# Fitting a nanobody to a helical face of a DUF4145 domain-containing protein

This site on a DUF4145 domain-containing protein mixes oily and charged chemistry. Its helices expose leucine, isoleucine and tyrosine side chains among lysines and many acidic groups. A binder has to cover the nonpolar surface without burying a charge that has no partner.

Target sequence: MEFDDMDHMPEWEHFSRFGRDDEADESLSSDDAEKVRLKVTRAKSLYNQARALYKYAALFCETLEGEMAEMTANLIMQNAMMLCPKIVGAEGADMYILRMENASIIRTNCRELETQVRAADMFEICTPEYKDIVLDEIEKFRLLFIEWVKYFEKDEFEDDWGLY

Starting nanobody (VHH): QVQLQESGGGLVQAGGSLRLSCAASGSIGSESILGWYRQAPGKLRELVAAITSSGYSAYADSVKGRFTISRDNAKNTVYLQMNSLKAEDTAVYYCNALAAEGGKVRAYWGQGTQVTVSS

This is the structural model for those sequences.
């Protein structure tokens, strides 16, 4: 299976200026500087794992064979490709509700990604051991996602749909 | 481009051990899967074991507890330690790599090495 562009997900360093508050004030106290550093570290770790997951999803799709392989691969890659851009969107957002909206999309795409990876095994179009590899990468991503969202700071702006 | 070269196959008595090696020439990406497949006469090729760049390994049920896959990223080499060999392990063993090259996923295969387990 040929995947057109594995490099559509630029390295985190392309976005190294995220966390604009830390750029605006170099006189931050040591506690505030550490808080900003940890925020950047969590986002970078999640982004790098999303990038790795995208690549492992592509490798997995290369191993698919059978009648359902092309459709299943397309669904897998459609979901995997959303993770990096939505992390970037959340990190560039000014409001809690916008960050949470991006996070919700990430979660939905990751759940569907897992579903389609498991469906490949149910359709008997994959080697189950490669499914297990991808599921491990998804679990690593999920754990980093939880830690990342945990530190989103609420603000005064509310979701006019009442979800966040 | 990646070329794979297996070594270490041969004839061994049941209960014995062999260690297969597979050296990769060329560059393998940071997210890659190396592995071993085997094909016995009259059977379909099957995955034996696979290992990621970070060291996560997976095994076919038929070899769990007897075979161990490992990789040396510095040498671009994957190994398969095969212990407690059985007659049903007789097959041609193939090294395999899944890797990204130039924005495309590529699968690479070695030429195979024969493993024969005598009863």
């Amino acid at each position: 299976m040929e995947f057109d562009d594995m490099d559509h997900m630029p390295e985190w360093e392309h976005f190294s200026r995220f966390g604009r508050d830390d750029e605006a004030d170099e006189s931050l106290s040591s506690d505030d500087a550490e808080k900003v550093r940890l925020k950047v570290t969590r986002a970078k770790s999640l982004y790098n794992q999303a990038r790795a997951l995208y690549k492992y999803a592509a490798l997995f799709c290369e191993t698919l064979e059978g009648e359902m392989a092309e459709m299943t691969a397309n669904l897998i890659m459609q979901n995997a490709m959303m993770l990096c851009p939505k992390i970037v969107g959340a990190e560039g957002a000014d409001m809690y509700i916008l960050r949470m909206e991006n996070a919700s999309i990430i979660r939905t795409n990751c759940r569907e990604l897992e579903t389609q990876v498991r469906a490949a095994d149910m359709f008997e179009i994959c080697t189950p051991e490669y499914k297990d590899i991808v599921l491990d990468e998804i679990e690593k991503f999920r754990l980093l996602f939880i830690e990342w969202v945990k530190y989103f700071e609420k603000d005064e702006f509310e979701d006019d749909w009442g979800l966040y | 481009q990646v070329q794979l070269q297996e070594s270490g196959g041969g004839l061994v008595q049941a209960g014995g051990s062999l260690r297969l090696s597979c050296a990769a020439s060329g560059s393998i990406g940071s997210e890659s899967i190396l592995g071993w497949y085997r094909q016995a006469p009259g059977k379909l090729r099957e995955l034996v074991a696979a290992i990621t760049s970070s060291g996560y390994s997976a095994y076919a049920d038929s070899v769990k507890g007897r075979f161990t896959i490992s990789r040396d990223n510095a040498k671009n080499t994957v190994y398969l330690q095969m212990n407690s060999l059985k007659a049903e392990d007789t097959a041609v063993y193939y090294c395999n790599a899944l890797a990204a090259e130039g924005g495309k996923v590529r699968a690479y295969w070695g030429q195979g090495t024969q493993v024969t387990v005598s009863s």

All structures and binding changes described here come from computation, and none from measurement. Numbering runs sequentially along each chain, without an antibody scheme, and every replacement is in the nanobody.

At the start, binder Glu31 in CDR1 forms a salt bridge with target Lys55, while binder Ile33 lies against target Tyr56, Leu59, Tyr130 and Ile133. CDR2 covers the stretch from target Glu129 to Asp136, and both CDR3 and the framework reach target Tyr130. Each mutant is built on, and compared with, the working design, meaning the best so far.

## 1. E31D and A58R

This mutant is strongly disfavored by the calculation, which finds no reliable binding pose. In the working design, binder Glu31 rests on target Ala52, Lys55 and Tyr56, and aspartate may be too short to keep the salt bridge. Binder Ala58, in CDR2, sits against target Glu129. Arginine offers a complementary charge there but needs far more room. Either replacement could be responsible.

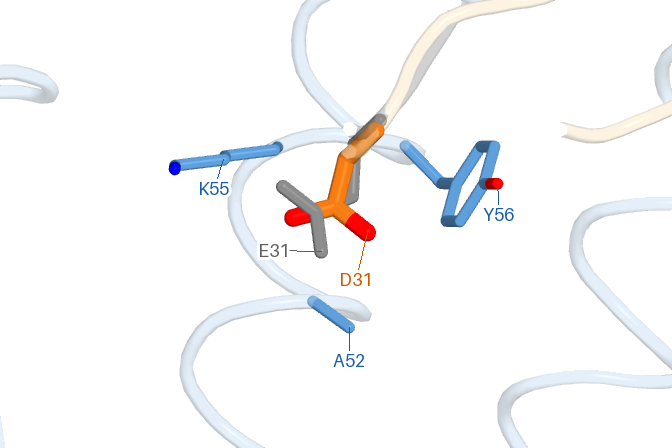
E31D beside target Ala52, Lys55 and Tyr56, with the old side chain gray, the new one orange and target residues blue, as in all the close-ups. Dashes in these pictures mark polar contacts in a single prediction; the description keeps to bonds found in a majority of the models.

## 2. S32G and Y56F

Predicted binding is weaker. In CDR2, phenylalanine keeps the packing of binder Tyr56 against target Asp132, Ile133 and Asp136, but lacks a hydroxyl that may suit these acidic surroundings. In CDR1, Ser32 only grazes target Tyr56 and Leu59, and glycine retains just the former contact while possibly loosening the loop. A new hydrogen bond from the backbone of binder Ala60 to target Glu129 does not make up the difference.

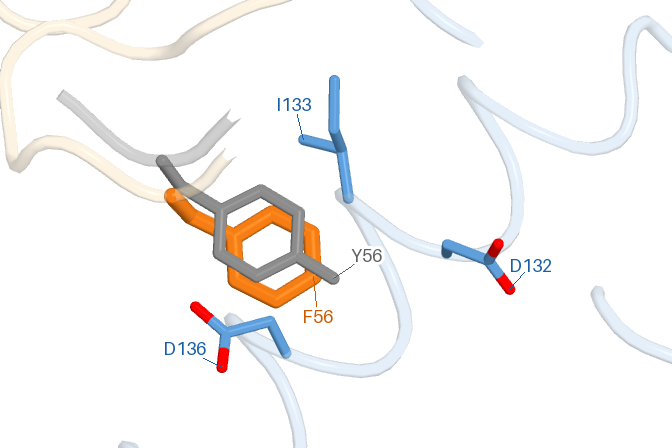
Y56F with target Asp132, Ile133 and Asp136.

## 3. A58Y and A100P

The pair is predicted to destabilize the complex severely, and no dependable pose emerges. Tyrosine puts a large ring where binder Ala58 meets target Glu129, so crowding is plausible, as with arginine. Binder Ala100 in CDR3 only brushes target Met6 and Leu59, but proline restricts the backbone and could reshape the loop.

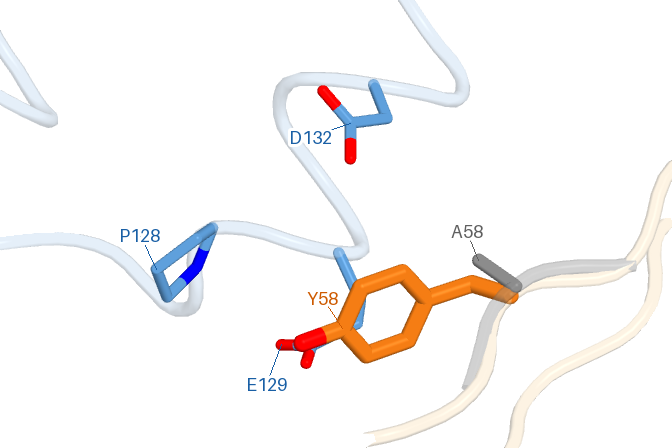
A58Y near target Pro128, Glu129 and Asp132, with the mutant overlaid on the working design's pose.

## 4. S32N and A99G

These replacements are predicted to be beneficial, and the mutant becomes the working design. Their own contacts hardly change: binder Asn32 still skims target Tyr56 and Leu59, and Gly99 in CDR3 still skims target Leu59. The gains appear elsewhere, as binder Ser53 forms a hydrogen bond to target Tyr56 and binder Leu98 packs against target Thr63. The loops may settle differently, though neither replacement can be credited alone.

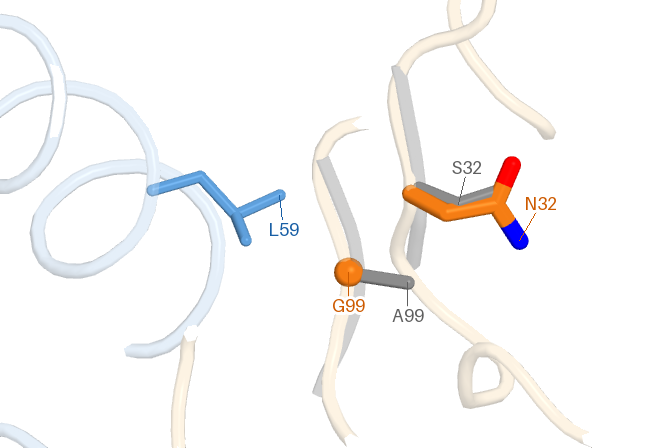
S32N and A99G near target Leu59.

## 5. Y56H and Y59L

The calculation disfavors this mutant. Histidine at binder position 56 gives up target Asp132 and Ile133, stays on Asp136 and forms a hydrogen bond to Glu137. At binder position 59, leucine makes only glancing contact with target Glu129, as tyrosine did.

Nearby, binder Ser54 gains hydrogen bonds to target Tyr56 and Glu137. Target Ile133 picks up binder Ala58 but loses binder Ile33. The added polar contacts may be a poor exchange for the original cover over this isoleucine.

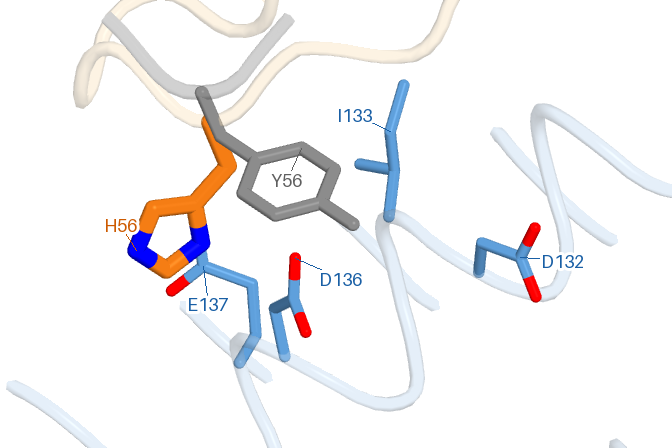
Y56H with target Asp132, Ile133, Asp136 and Glu137.

## 6. Y56N and L98V

Predicted binding is much weaker, with the nanobody's placement left uncertain. Asparagine removes the binder ring that spans target Asp132, Ile133 and Asp136. Valine shortens binder Leu98, which in the working design lies on target Leu59 and Thr63. Shrinking both side chains probably strips nonpolar packing from two parts of the site at once.

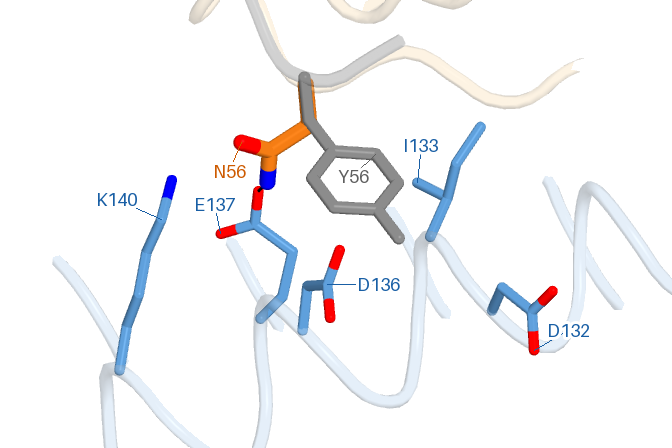
Y56N with target Asp132, Ile133, Asp136, Glu137 and Lys140.

## 7. Y56W and L98Y

This combination is predicted to be very harmful, although it still yields a pose. Tryptophan at binder position 56 touches the same target residues as tyrosine. Tyrosine at binder position 98 leaves target Leu59, keeps Thr63 and reaches Glu62 and Tyr130. Trading a leucine pair for a ring beside an acid may be costly, but the contacts do not establish which replacement does the damage.

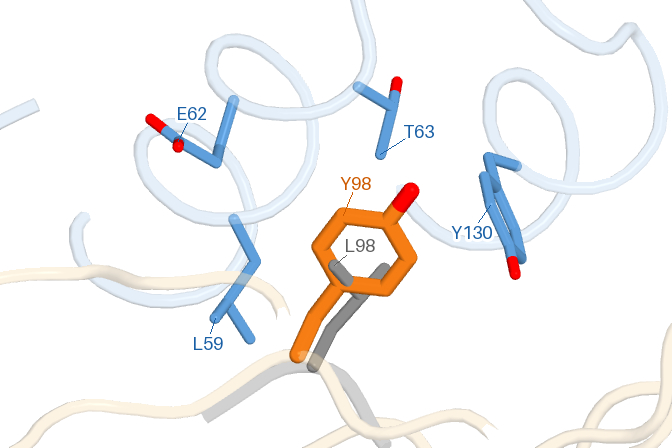
L98Y with target Leu59, Glu62, Thr63 and Tyr130.

## 8. S54G, Y56W and L98D

The calculation strongly disfavors all three together and cannot place the nanobody with confidence. Glycine removes the hydroxyl of binder Ser54, a residue that hydrogen-bonds to target Lys140, and tryptophan enlarges the ring over target Ile133. Aspartate at binder position 98 would put a negative charge against target Leu59 and Thr63, close to Glu62, which is chemically the most obvious liability.

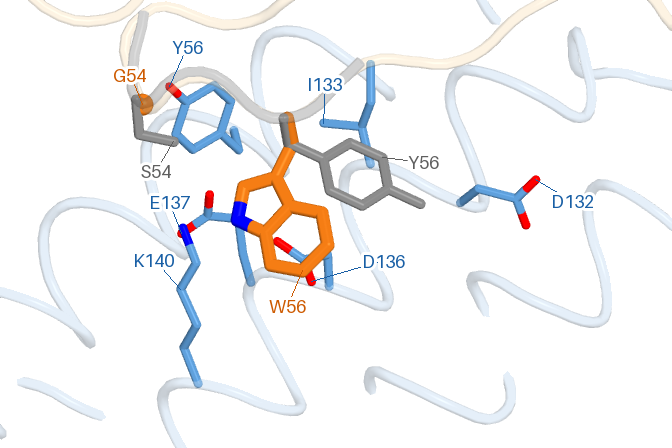
Y56W and S54G near target Tyr56, Asp132, Ile133, Asp136, Glu137 and Lys140, with the mutant overlaid on the working design's pose.

## 9. L98I, G99T and R106N

This CDR3 mutant is predicted to be highly deleterious and has no well-defined pose. Isoleucine matches binder Leu98 in size but branches closer to the backbone, so it may fit differently against target Leu59 and Thr63. Threonine adds bulk where binder Gly99 grazes target Leu59. Asparagine removes the positive charge of binder Arg106, which is in marginal contact with target Glu62. Their effects cannot be separated.

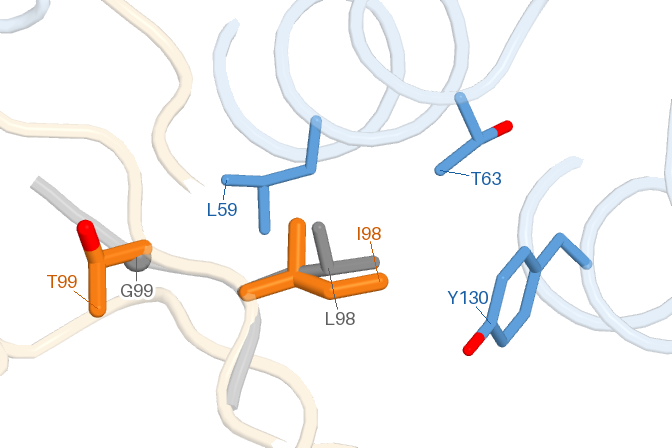
L98I and G99T near target Leu59, Thr63 and Tyr130, with the mutant overlaid on the working design's pose.

## 10. L98V and R106K

Despite the conservative chemistry, predicted binding is far weaker. Binder Val98 still meets target Leu59 and Thr63 and adds Glu62, while Lys106 keeps arginine's charge and its faint contact with target Glu62. These contacts do not explain the loss. With both valine mutants faring badly, a requirement for leucine's shape is a reasonable inference.

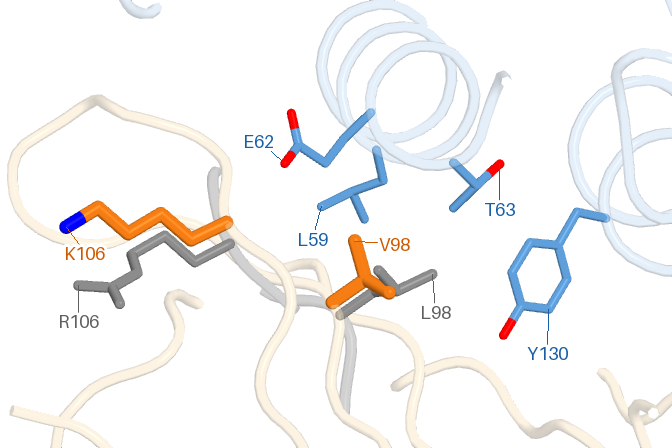
L98V and R106K with target Leu59, Glu62, Thr63 and Tyr130.

## 11. L98F and G103L

A large destabilization of the complex is predicted. Like tyrosine, phenylalanine at binder position 98 leaves target Leu59 and lies on Thr63 and Tyr130. Binder Gly103 shares a backbone hydrogen bond with target Met6, whereas Leu103 packs on target Tyr54 and Lys55 instead. The new nonpolar contact may come at the price of a displaced CDR3.

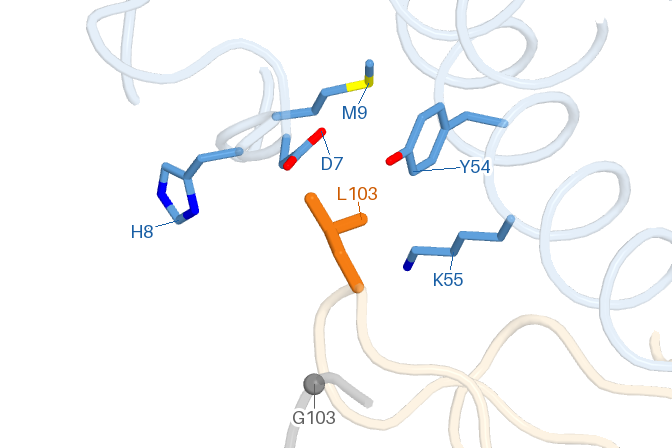
G103L with target Asp7, His8, Met9, Tyr54 and Lys55, with the working design overlaid on the mutant's pose.

## 12. G99I and K104R

The pair is predicted to be neutral, so the working design is retained. Even isoleucine at binder position 99 barely reaches target Leu59. Binder Lys104 packs on target Asp4 and shares a backbone hydrogen bond with it, while arginine moves to a salt bridge with target Glu2. The contacts from binder Ser53 to target Tyr56 and from binder Leu98 to target Thr63 disappear. Gains and losses may simply cancel.

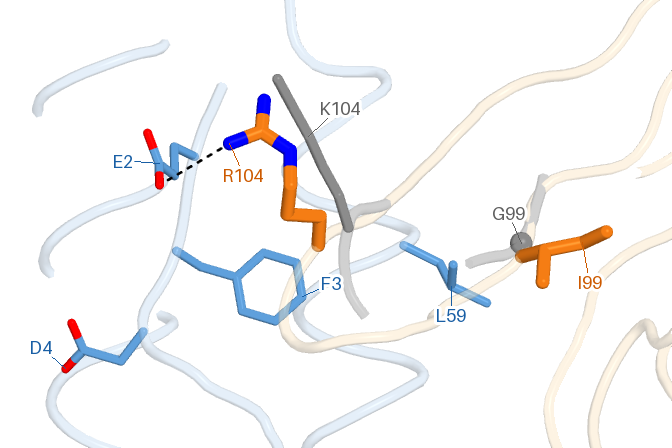
K104R and G99I with target Glu2, Phe3, Asp4 and Leu59.

## 13. E31Y, A50G and K104M

This mutant is heavily disfavored by the calculation, and no trustworthy pose results. Tyrosine cannot reproduce the salt bridge from binder Glu31 to target Lys55. Glycine deletes the methyl group that binder Ala50 in CDR2 rests on target Tyr130, and methionine removes the charge of binder Lys104 beside target Asp4. Each plausibly costs something.

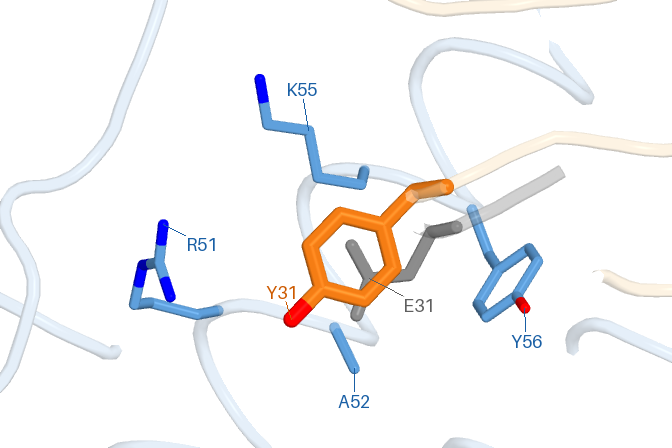
E31Y with target Arg51, Ala52, Lys55 and Tyr56.

## 14. L34M, A100I and G102N

Predicted binding is stronger, and all three replacements enter the working design. Where binder Ala100 only brushes target Met6, isoleucine packs against target Lys55 and Leu59. Its branched hydrocarbon suits both the leucine and the nonpolar stem of the lysine. Binder positions 34 in CDR1 and 102 in CDR3 make no persistent target contact before or after. A100I is therefore the likeliest contributor, although it is not tested alone.

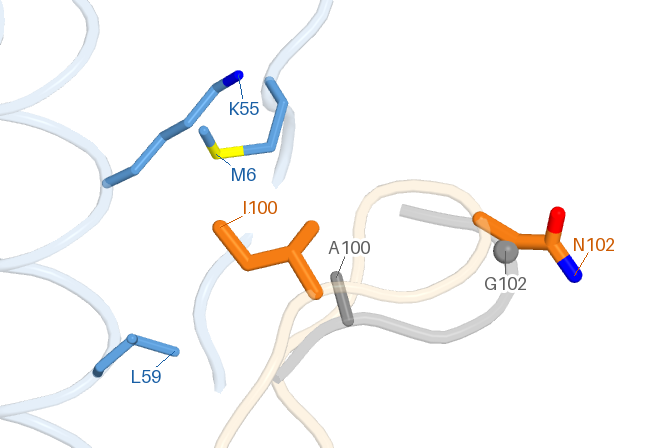
A100I and G102N with target Met6, Lys55 and Leu59.

## 15. N32V, Y56L and I100L

The calculation predicts a strongly harmful effect and settles on no clear pose. Valine removes the amide of binder Asn32, on the fringe of target Tyr56 and Leu59. Leucine at binder position 56 could suit target Ile133, but offers no flat ring or polar tip for the flanking aspartates. I100L moves the branch of the side chain lying on target Lys55 and Leu59. Any of these could contribute.

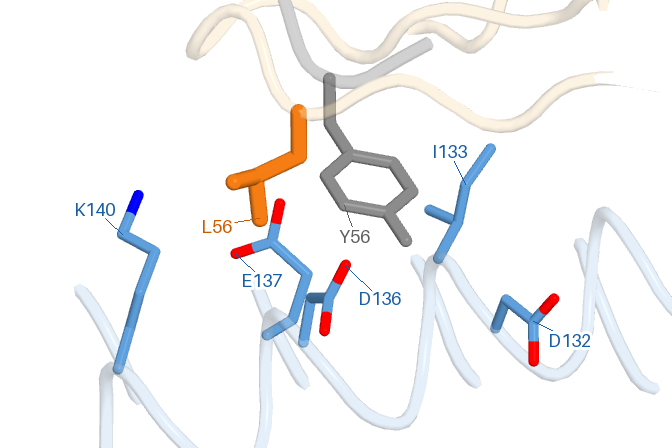
Y56L with target Asp132, Ile133, Asp136, Glu137 and Lys140.

## 16. Y56P and L98D

These replacements are predicted to be severely deleterious, leaving the binding mode unresolved. Proline takes the aromatic cover off target Asp132, Ile133 and Asp136 and constrains the CDR2 backbone. Binder Leu98 now lies on target Thr63 and Tyr130, where an aspartate would probably be partly buried with no countercharge.

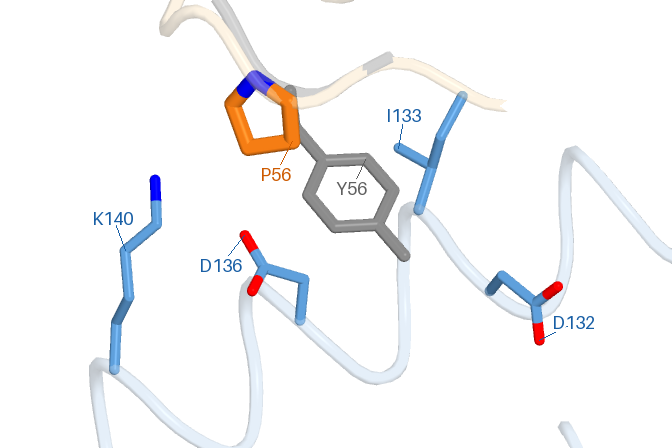
Y56P near target Asp132, Ile133, Asp136 and Lys140, with the mutant overlaid on the working design's pose.

## 17. I28L and A58V

The mutant is predicted to stabilize the complex and becomes the working design. Binder Val58 keeps alanine's contact with target Glu129 and extends to Ile133. It may fill a space too small for arginine or tyrosine. Binder position 28 has no steady contact with the target in either form, but nearby Ser30 gains a hydrogen bond to target Lys55. Both replacements may therefore contribute.

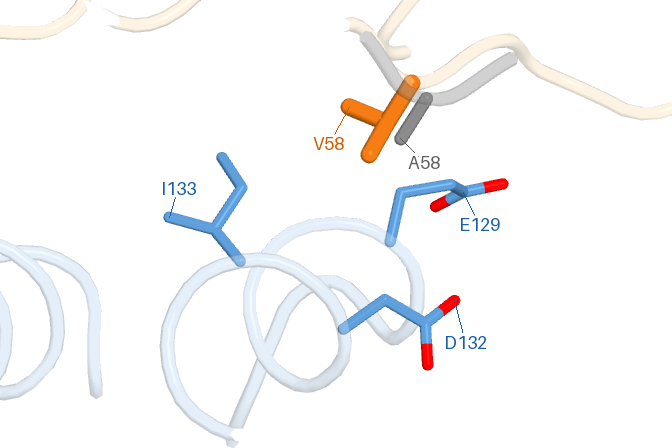
A58V with target Glu129, Asp132 and Ile133.

## The resulting design

Mutant 17 is the best overall, carrying I28L, S32N, L34M, A58V, A99G, A100I and G102N. Its predicted binding is far stronger than that of the starting nanobody, and its interface is modelled with confidence.

Final sequence: QVQLQESGGGLVQAGGSLRLSCAASGSLGSENIMGWYRQAPGKLRELVAAITSSGYSVYADSVKGRFTISRDNAKNTVYLQMNSLKAEDTAVYYCNALGIENGKVRAYWGQGTQVTVSS

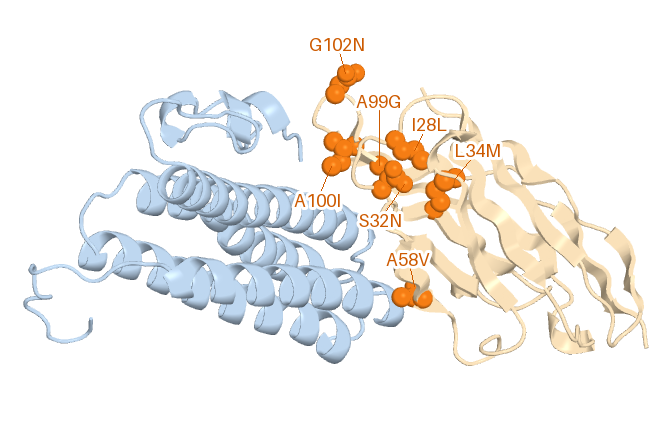
The whole final complex, with the target pale blue, the binder pale orange and side chains that differ from the start as orange spheres.

## What this target wants from a binder

The predictions favor closely fitted nonpolar cover over target Tyr56, Leu59, Tyr130 and Ile133. Binder Ile33, Leu47, Ala50, Thr52 and Val105 supply much of it and are never varied alone, if at all. Modest additions at its margins accompany the predicted gains: valine at binder position 58 and isoleucine at 100.

They also favor keeping binder Tyr56 over target Ile133 and Asp136, and binder Leu98 against target Thr63 and Tyr130. Every mutant that alters either is predicted to bind more weakly, though each carries other replacements too.

Among polar contacts, the preferred model pairs binder Glu31 and Ser30 with target Lys55, binder Ser53 with target Tyr56, and binder Tyr37 with target Tyr130. Binder positions 99 and 104 appear to allow some variation.

The calculations argue against large side chains at binder position 58, shortening or neutralizing Glu31, charge or rings at 98, and proline in the contacting loops. Extra hydrogen bonds alone do not ensure better predicted binding, especially when they displace existing packing.